Binding a Helical Face of Sulfite Oxidase with a Nanobody

The surface under study is a mostly helical patch, with an adjoining loop, on a sulfite oxidase sequence from Candidatus Kryptonia, possibly one domain of the enzyme. It mixes hydrophobic side chains with polar and charged ones, and a nanobody covers it with its binding loops, CDR1, CDR2 and CDR3.

Target: MPFFIVQHRHESNNCPAKNPELGQMLLKHLASAKDYKIEIKSEGVVDGSHRLFLFVESESRENVENFMKPFSQFGEVEILSASLCESVVERGGC

Starting nanobody: QVQLVESGGGLVQAGGSLRLSCAASGRIDERAVFGWFRQAPGKEREFVAVVLTLVGYTDYAHSVKGRFTISRDNAKNTVYLQMNSLKPEDTAVYYCAVINNPNDYSKPDYWGQGTQVTVSS

The predicted pose of the binder on its target:
């Protein structure tokens, strides 16, 4: 199944966490990943830098784009096609 | 560059309903925040409602919660304000607005010309 590394970055003055209702809506959205045919393997926010990272599996990039649309309200979303380290070693290259 | 044109205002009896429309023209960022404000005679312009479409968040002034609903039709580049259970104190000029910064919707970047809503008792 295709693997993606996703980054969302926003400026500190646009941080949705400052509004409890928005924060809860975004947490609920993350919990709904399976409705978008997304499996979240890991997620986290980098302390002090307003950057969210997601490591996800999905059949298509389009599903990841649709899932990440709400986060685009607050800043940029970058979606990178990626491979597990084991897969990179097996094929002999990045 | 952005133009906003409100419509749908008019005279209505207390307890009635109106639907305001705001047509936006020009290039509008998909992250733009749309809002409604109003100004009664002799008063300052006040916040009524806002919609952050991409995240699905809406907010309302306390005085209109439960009676007014903001919505956006991105395909038509149009924002609506459904006003139900209207009261005489809702009488005002209603303005559509675009706000580029979602953290401060008290400072819109673009304004429409306004549409009059008059609620008779």

Every structure and outcome here comes from computer prediction, and none from an assay. Residues are numbered sequentially along each chain, without an antibody numbering scheme. Each round makes one or more swaps in the reference, meaning the best design so far, which at first is the starting nanobody. Swapped residues always belong to the binder, and target residues are marked as such.

Round 1. We begin with L54→F + N103→L + D104→N. In CDR2, L54 lies against target K69, S72 and Q73, and its backbone hydrogen-bonds to that glutamine. In CDR3, N103 bonds to the backbone of target N13, while D104 has no lasting contact. Set against the reference, the variant is predicted to bind worse. It has no reliable placement on the target, so there are no new contacts to read and no single swap to blame.

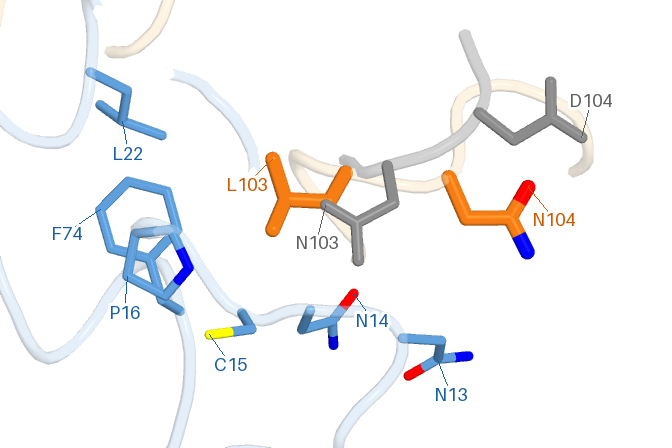
N103→L and D104→N near target N13, N14 and C15, with old side chains in gray, new ones in orange and target residues in blue. Only one of the repeated predictions is pictured each time, with dashes for its possible hydrogen bonds; some don't hold up in repeat predictions, and the text doesn't count them.

Round 2. The swaps are A32→G + L52→N + T53→I. A32 in CDR1 grazes target Q73. In CDR2, L52 rests on target Q73 and F74, and the backbone of T53 bonds to Q73. In summary, this is a predicted setback, and the pose becomes uncertain. Asparagine may be a poor partner for the phenylalanine ring, though the other swaps could also contribute.

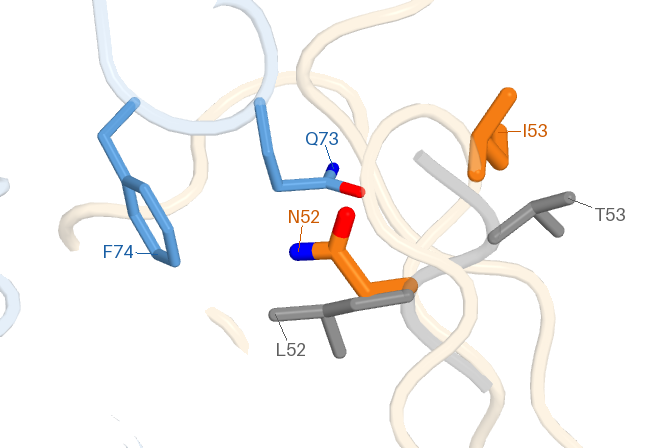
L52→N and T53→I, overlaid on the earlier pose, beside target Q73 and F74.

Round 3. Next comes R31→T + L52→I. R31 in CDR1 leans on target S72 and bonds through its backbone to target Q73, and L52 covers target Q73 and F74. As a result of these swaps, predicted affinity decreases, with no dependable binding geometry. Both new residues branch close to the backbone and may not reach the same surface, but their effects cannot be separated.

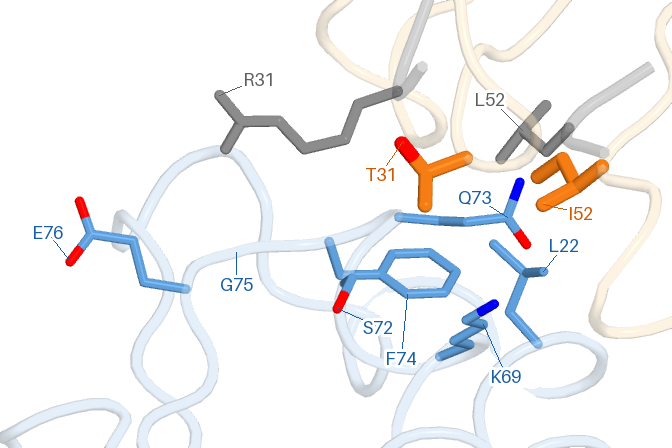
R31→T and L52→I with target S72, Q73 and F74.

Round 4. L52→E + L54→Q + G56→N alters CDR2 alone. Both leucines touch target Q73, with L52 also on target F74 and L54 on target K69 and S72. G56 just brushes target M25. In this variant, the binder's modelled hold on the target is weaker, and no pose can be trusted. One plausible cost is burying glutamate beside an aromatic ring, where it sheds water without gaining a countercharge.

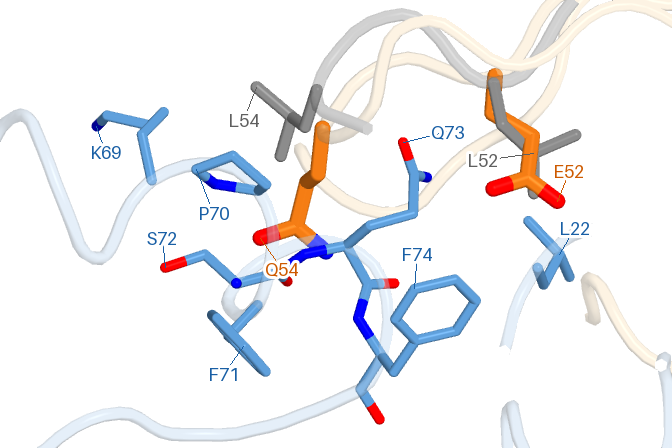
L52→E and L54→Q, overlaid on the earlier pose, near target K69, Q73 and F74.

Round 5. N103→L is now made alone, replacing the CDR3 amide that bonds to the backbone of target N13. Given this swap, the variant is expected to roughly equal the reference in binding. Leucine gives up that bond and settles against target N14 and C15, apparently an even trade. This suggests that it was not the sole trouble in round 1. The starting design remains the reference.

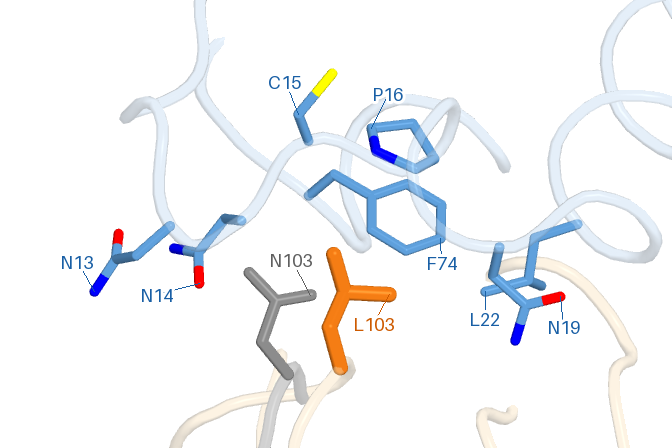
N103→L beside target N13, N14 and C15.

Round 6. L52→F puts an aromatic ring where leucine meets target Q73 and F74. Compared with the reference, predicted binding is about equivalent. F52 keeps those partners and reaches target L22, while binder N103 picks up target K18. The site seems to have room for a larger hydrophobic group without rewarding it, and the swap is not kept.

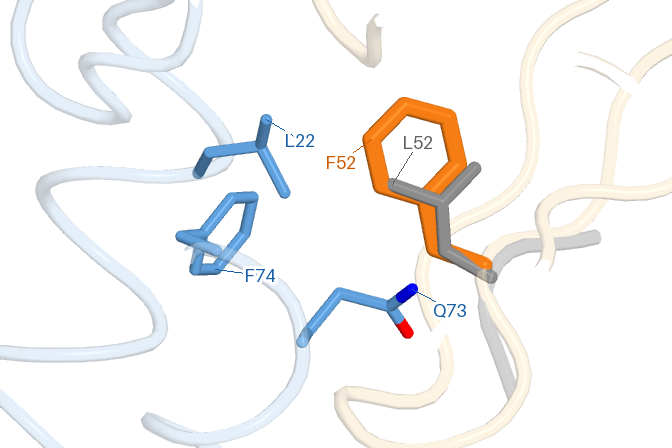
L52→F among target L22, Q73 and F74.

Round 7. Consider L52→T + V55→I. L52 sits on target Q73 and F74. Its CDR2 neighbor V55 nestles among target L26, P70, Q73 and F74, with a backbone bond to Q73. The pair amounts to a setback in predicted binding, and the complex is no longer clearly defined. Threonine may cover too little of the hydrophobic surface, or isoleucine may crowd the valine's niche.

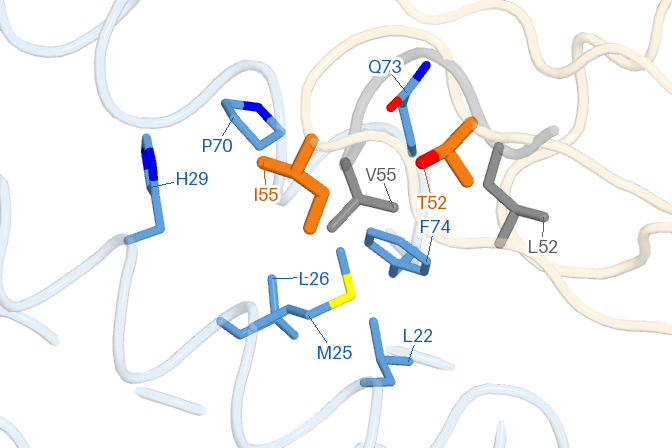
L52→T and V55→I with target L26, P70, Q73 and F74.

Round 8. E30→W + A32→L adds bulk to CDR1, where E30 forms a salt bridge with target K69 and A32 lightly touches target Q73. With these swaps, computed affinity falls, and the nanobody finds no convincing position. Tryptophan cannot supply the negative charge for the bridge, which is a possible cause, although the leucine is not tested separately.

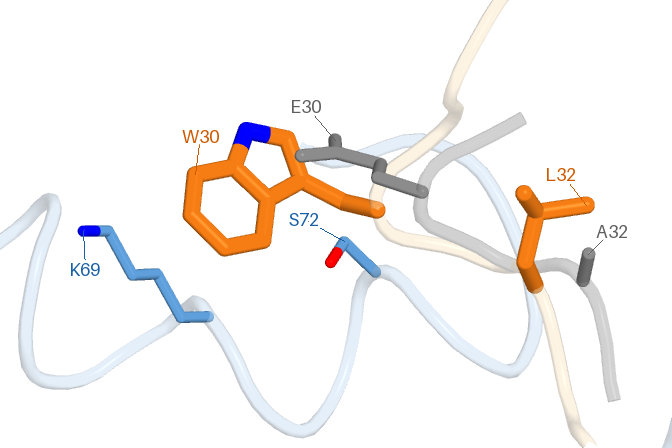
E30→W and A32→L near target K69 and S72.

Round 9. E30→I + L52→A replaces the partner of target K69 and the leucine lying over target Q73 and F74. The variant's grip is predicted to be weaker, and its placement is doubtful. A charge pair and much of a hydrophobic side chain disappear together, and either loss could account for the result.

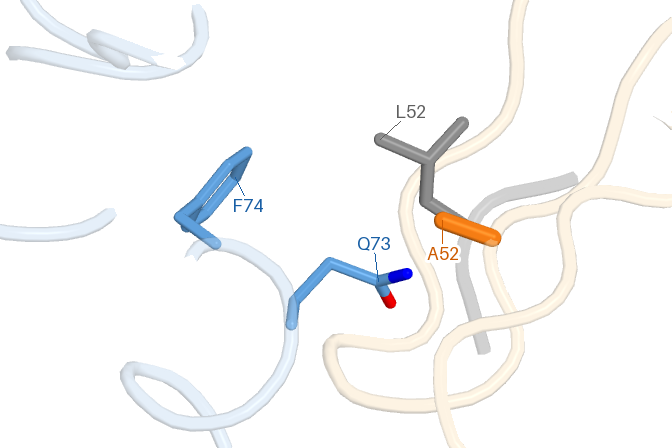
L52→A, overlaid on the earlier pose, beside target Q73 and F74.

Round 10. L52→P + L54→K changes the leucines flanking target Q73, the first also touching target F74 and the second target K69 and S72. This variant is expected to fall short of the reference, and it yields no credible pose. Proline may distort CDR2, and the new lysine may repel target K69. We still have the starting design as our reference.

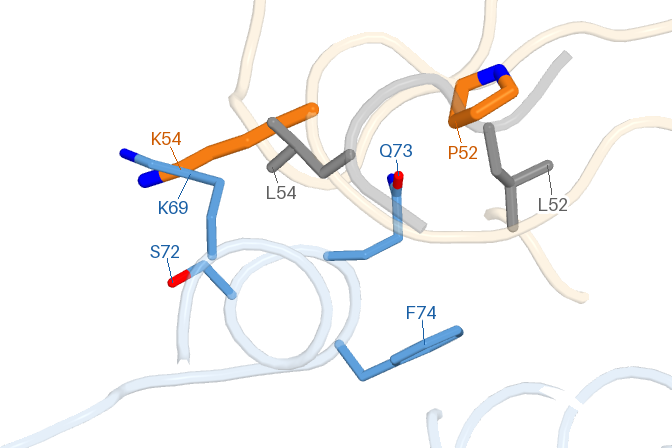
L52→P and L54→K, overlaid on the earlier pose, with target K69, S72, Q73 and F74.

Round 11. A32→I + N103→Q replaces the alanine that skims target Q73 and the asparagine bonded to the backbone of target N13. Against the reference, predicted binding is better. Q103 lies along target N14 and C15, I32 has no persistent target contact, and binder L54 leaves target K69. Leucine made the same contacts at 103 in round 5 without a gain, so the contacts alone do not explain this one. Both swaps enter the reference.

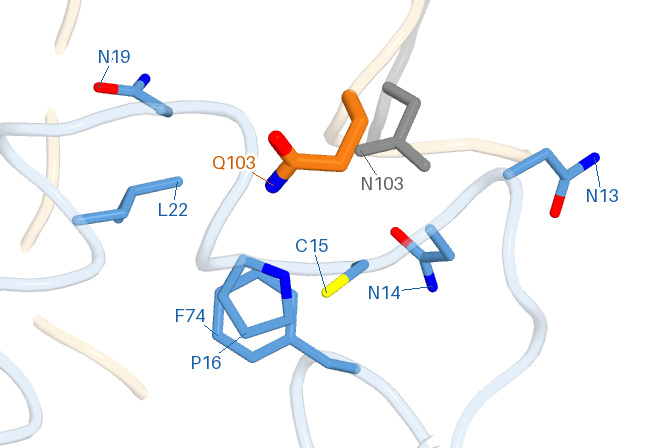
N103→Q beside target N13, N14 and C15.

Round 12. The swaps are V33→I + Q103→L. V33 in CDR1 has only a glancing contact with target Q73, and Q103 rests against target N14 and C15. The predicted result is an improvement. I33 stays marginal, while L103 keeps the glutamine's partners and adds target F74. Leucine suits an aromatic neighbor, but it was neutral in round 5, so the gain may depend on I32 or I33. Both swaps are carried forward.

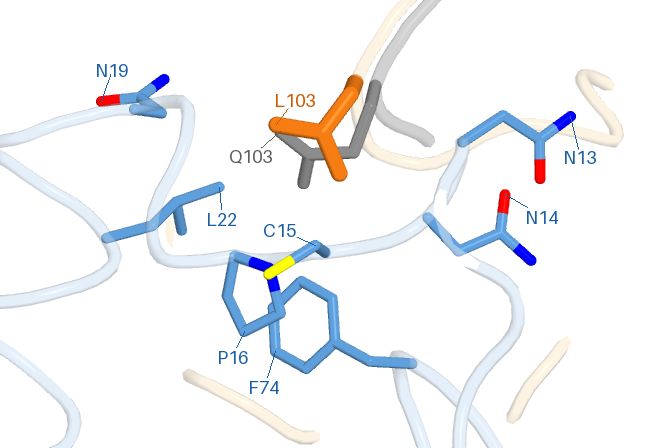
Q103→L with target N14, C15 and F74.

Round 13. N101→G removes a CDR3 side chain that only brushes target N13 and N14. As a result, predicted affinity increases. G101 still grazes target N14, and binder L103 gains target K18 while losing target F74. Since glycine adds no contact of its own, the benefit probably comes from letting the loop settle differently. This variant becomes the reference.

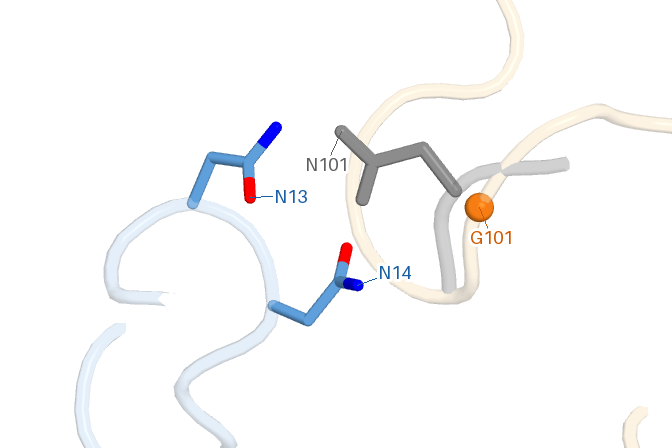
N101→G next to target N13 and N14.

Round 14. Y57→F takes the hydroxyl off a CDR2 tyrosine that hydrogen-bonds to target N19 and lies across target E21, L22 and M25. In this variant, the modelled hold is far weaker, and the binder has no secure placement. The ring is retained, so the hydroxyl and its bond to target N19 probably help anchor this particular pose.

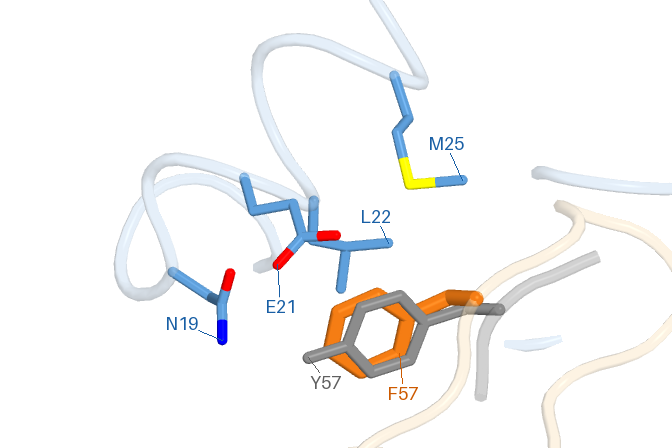
Y57→F with target N19, E21, L22 and M25.

Round 15. Y57→F + D104→N combines the same swap, at the tyrosine bonded to target N19, with neutralizing a CDR3 aspartate that has no regular target partner. The variant is expected to fall far short of the reference. Its pose is again unresolved, so N104 does not appear to make up for the missing hydroxyl.

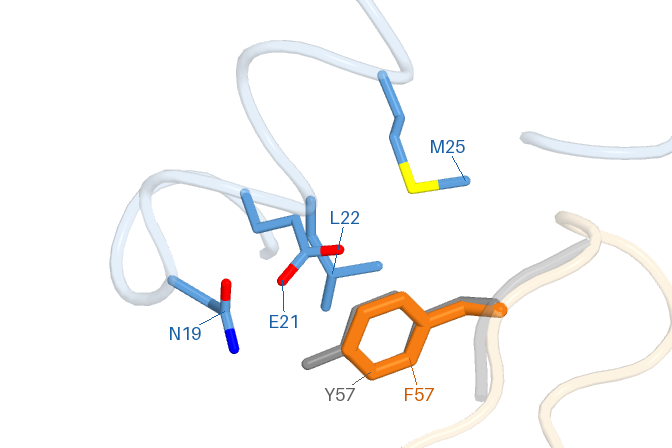
Y57→F facing target N19, E21, L22 and M25.

Round 16. Y105→R + K107→E changes CDR3 residues that both lack a consistent target contact. Relative to the reference, predicted binding is far worse, with no trustworthy complex. The contacts offer no explanation. These positions might affect the loop's shape or charge balance. The reference is still the round 13 design.

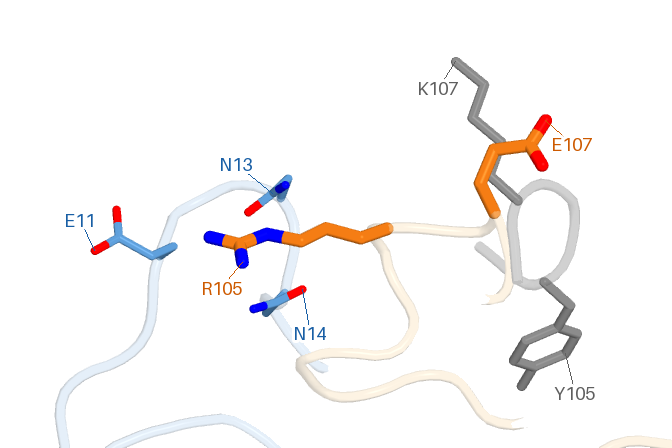
Y105→R and K107→E, overlaid on the earlier pose, near target E11, N13 and N14.

Round 17. D104→N + Y105→R + P108→W also alters CDR3 positions that make no sustained contact with the target. Taken together, the swaps are a predicted improvement, and the nanobody shifts its pose. W108 hydrogen-bonds to target E21, N104 skims target N13 and K18, and R105 skims K18. Binder I33 now meets target L22, Q73 and F74. In exchange, binder T53 loses its bond to target Q73, L54 leaves target S72, and V55 leaves target P70. The indole NH suits a glutamate partner and may steady the new arrangement, but no swap is isolated. All three join the reference.

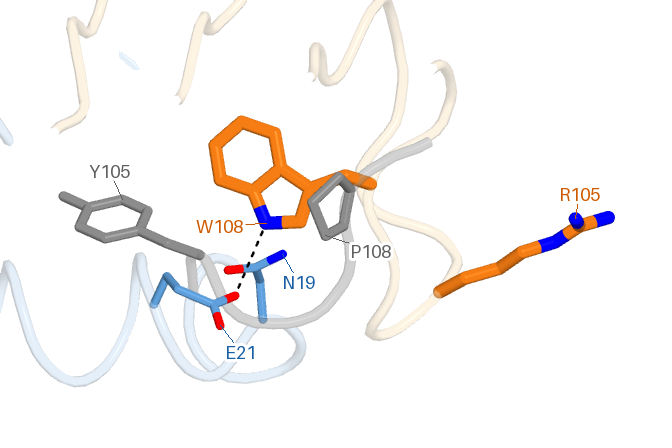
P108→W and Y105→R near target N19 and E21, with the earlier binder superimposed.

Round 18. We turn to L54→F + Y57→F. In the shifted pose, L54 touches target Q73 and bonds to it through the backbone. Y57 now lies on target M25, H29 and P70 and hydrogen-bonds to H29. After these swaps, predicted affinity roughly holds. F54 preserves the leucine's contacts, F57 keeps the packing without the bond, and binder R31 gains hydrogen bonds to the backbone of target S72 and Q73. The hydroxyl may matter less here than in round 14, or the other changes may offset its loss. The reference stays as it is.

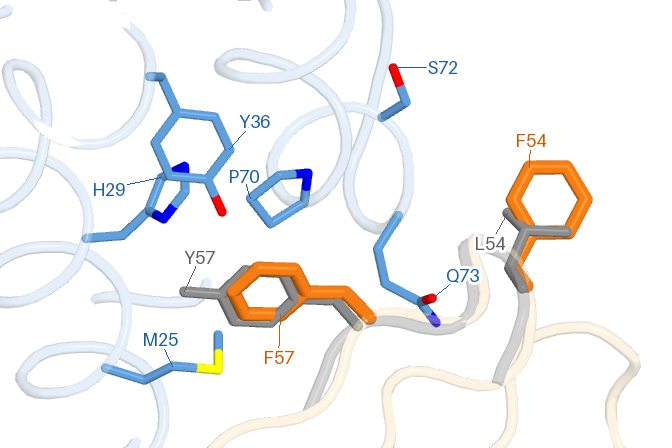
L54→F and Y57→F with target M25, H29, P70 and Q73.

Round 19. In L52→I + V55→N, the leucine being replaced spans target M25, P70, Q73 and F74. The valine touches target K69, S72 and Q73, with a backbone bond to Q73. The variant's hold is predicted to be far weaker. I52 misses target F74, N55 keeps only target K69, and binder I33 loses target Q73. Binder D59 gains packing against target K28, which is evidently too little to compensate. The likely cause is a loosened fit around target Q73 and F74, to which either swap may contribute.

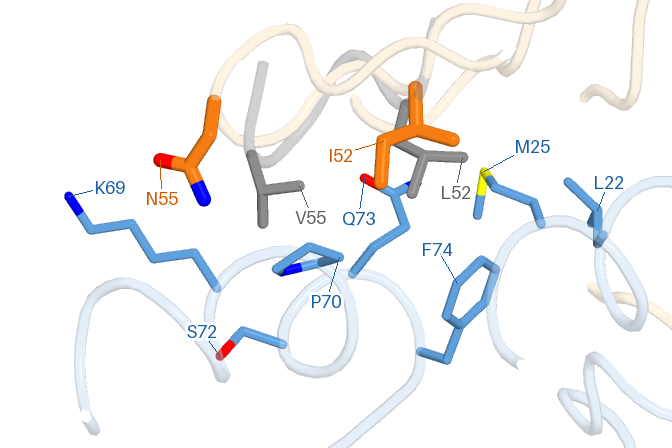
L52→I and V55→N among target M25, K69, P70, Q73 and F74.

The best design overall is the one from round 17, carrying A32→I + V33→I + N101→G + N103→L + D104→N + Y105→R + P108→W. It is predicted to bind far better than the start, and its interface is modelled with confidence.

Final nanobody: QVQLVESGGGLVQAGGSLRLSCAASGRIDERIIFGWFRQAPGKEREFVAVVLTLVGYTDYAHSVKGRFTISRDNAKNTVYLQMNSLKPEDTAVYYCAVINGPLNRSKWDYWGQGTQVTVSS

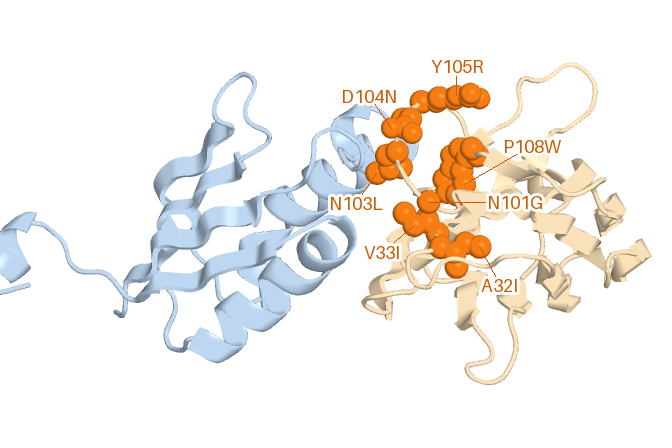
The whole final complex, with the target in pale blue, the binder in pale orange and side chains that differ from the start as orange spheres.

What does this target want from a binder? The predictions favor hydrophobic cover over target L22, M25, P70 and F74, together with backbone hydrogen bonds to target Q73 from binder positions 31, 54 and 55. Binder I33, L52 and V55 form the center of this fit. Position 52 is best served by leucine, with phenylalanine about equal in the starting pose, and position 55 by its compact valine. In CDR3, L103 lies against target N14, C15, P16, L22 and F74 and makes a backbone-to-backbone bond with target N13, supported by P102 and by a flexible glycine at 101.

Around that center, the predictions favor matched polar partners: binder W108 with target E21, D59 in a salt bridge with target K28, and an aromatic ring at 57 against target M25, H29 and P70. Framework residues also take part, with F37 and F47 against target E21 and the backbone of Y60 bonded to target K28.

The predictions argue against small, polar, charged or beta-branched residues at 52, against replacing V55, and against K107→E or losing the charge of E30 in the earlier pose, although all of these were tried only alongside other swaps. They also favor keeping the Y57 hydroxyl wherever it meets target N19. Because the same swap can fare differently once the binder moves, each preference should be checked against the pose at hand.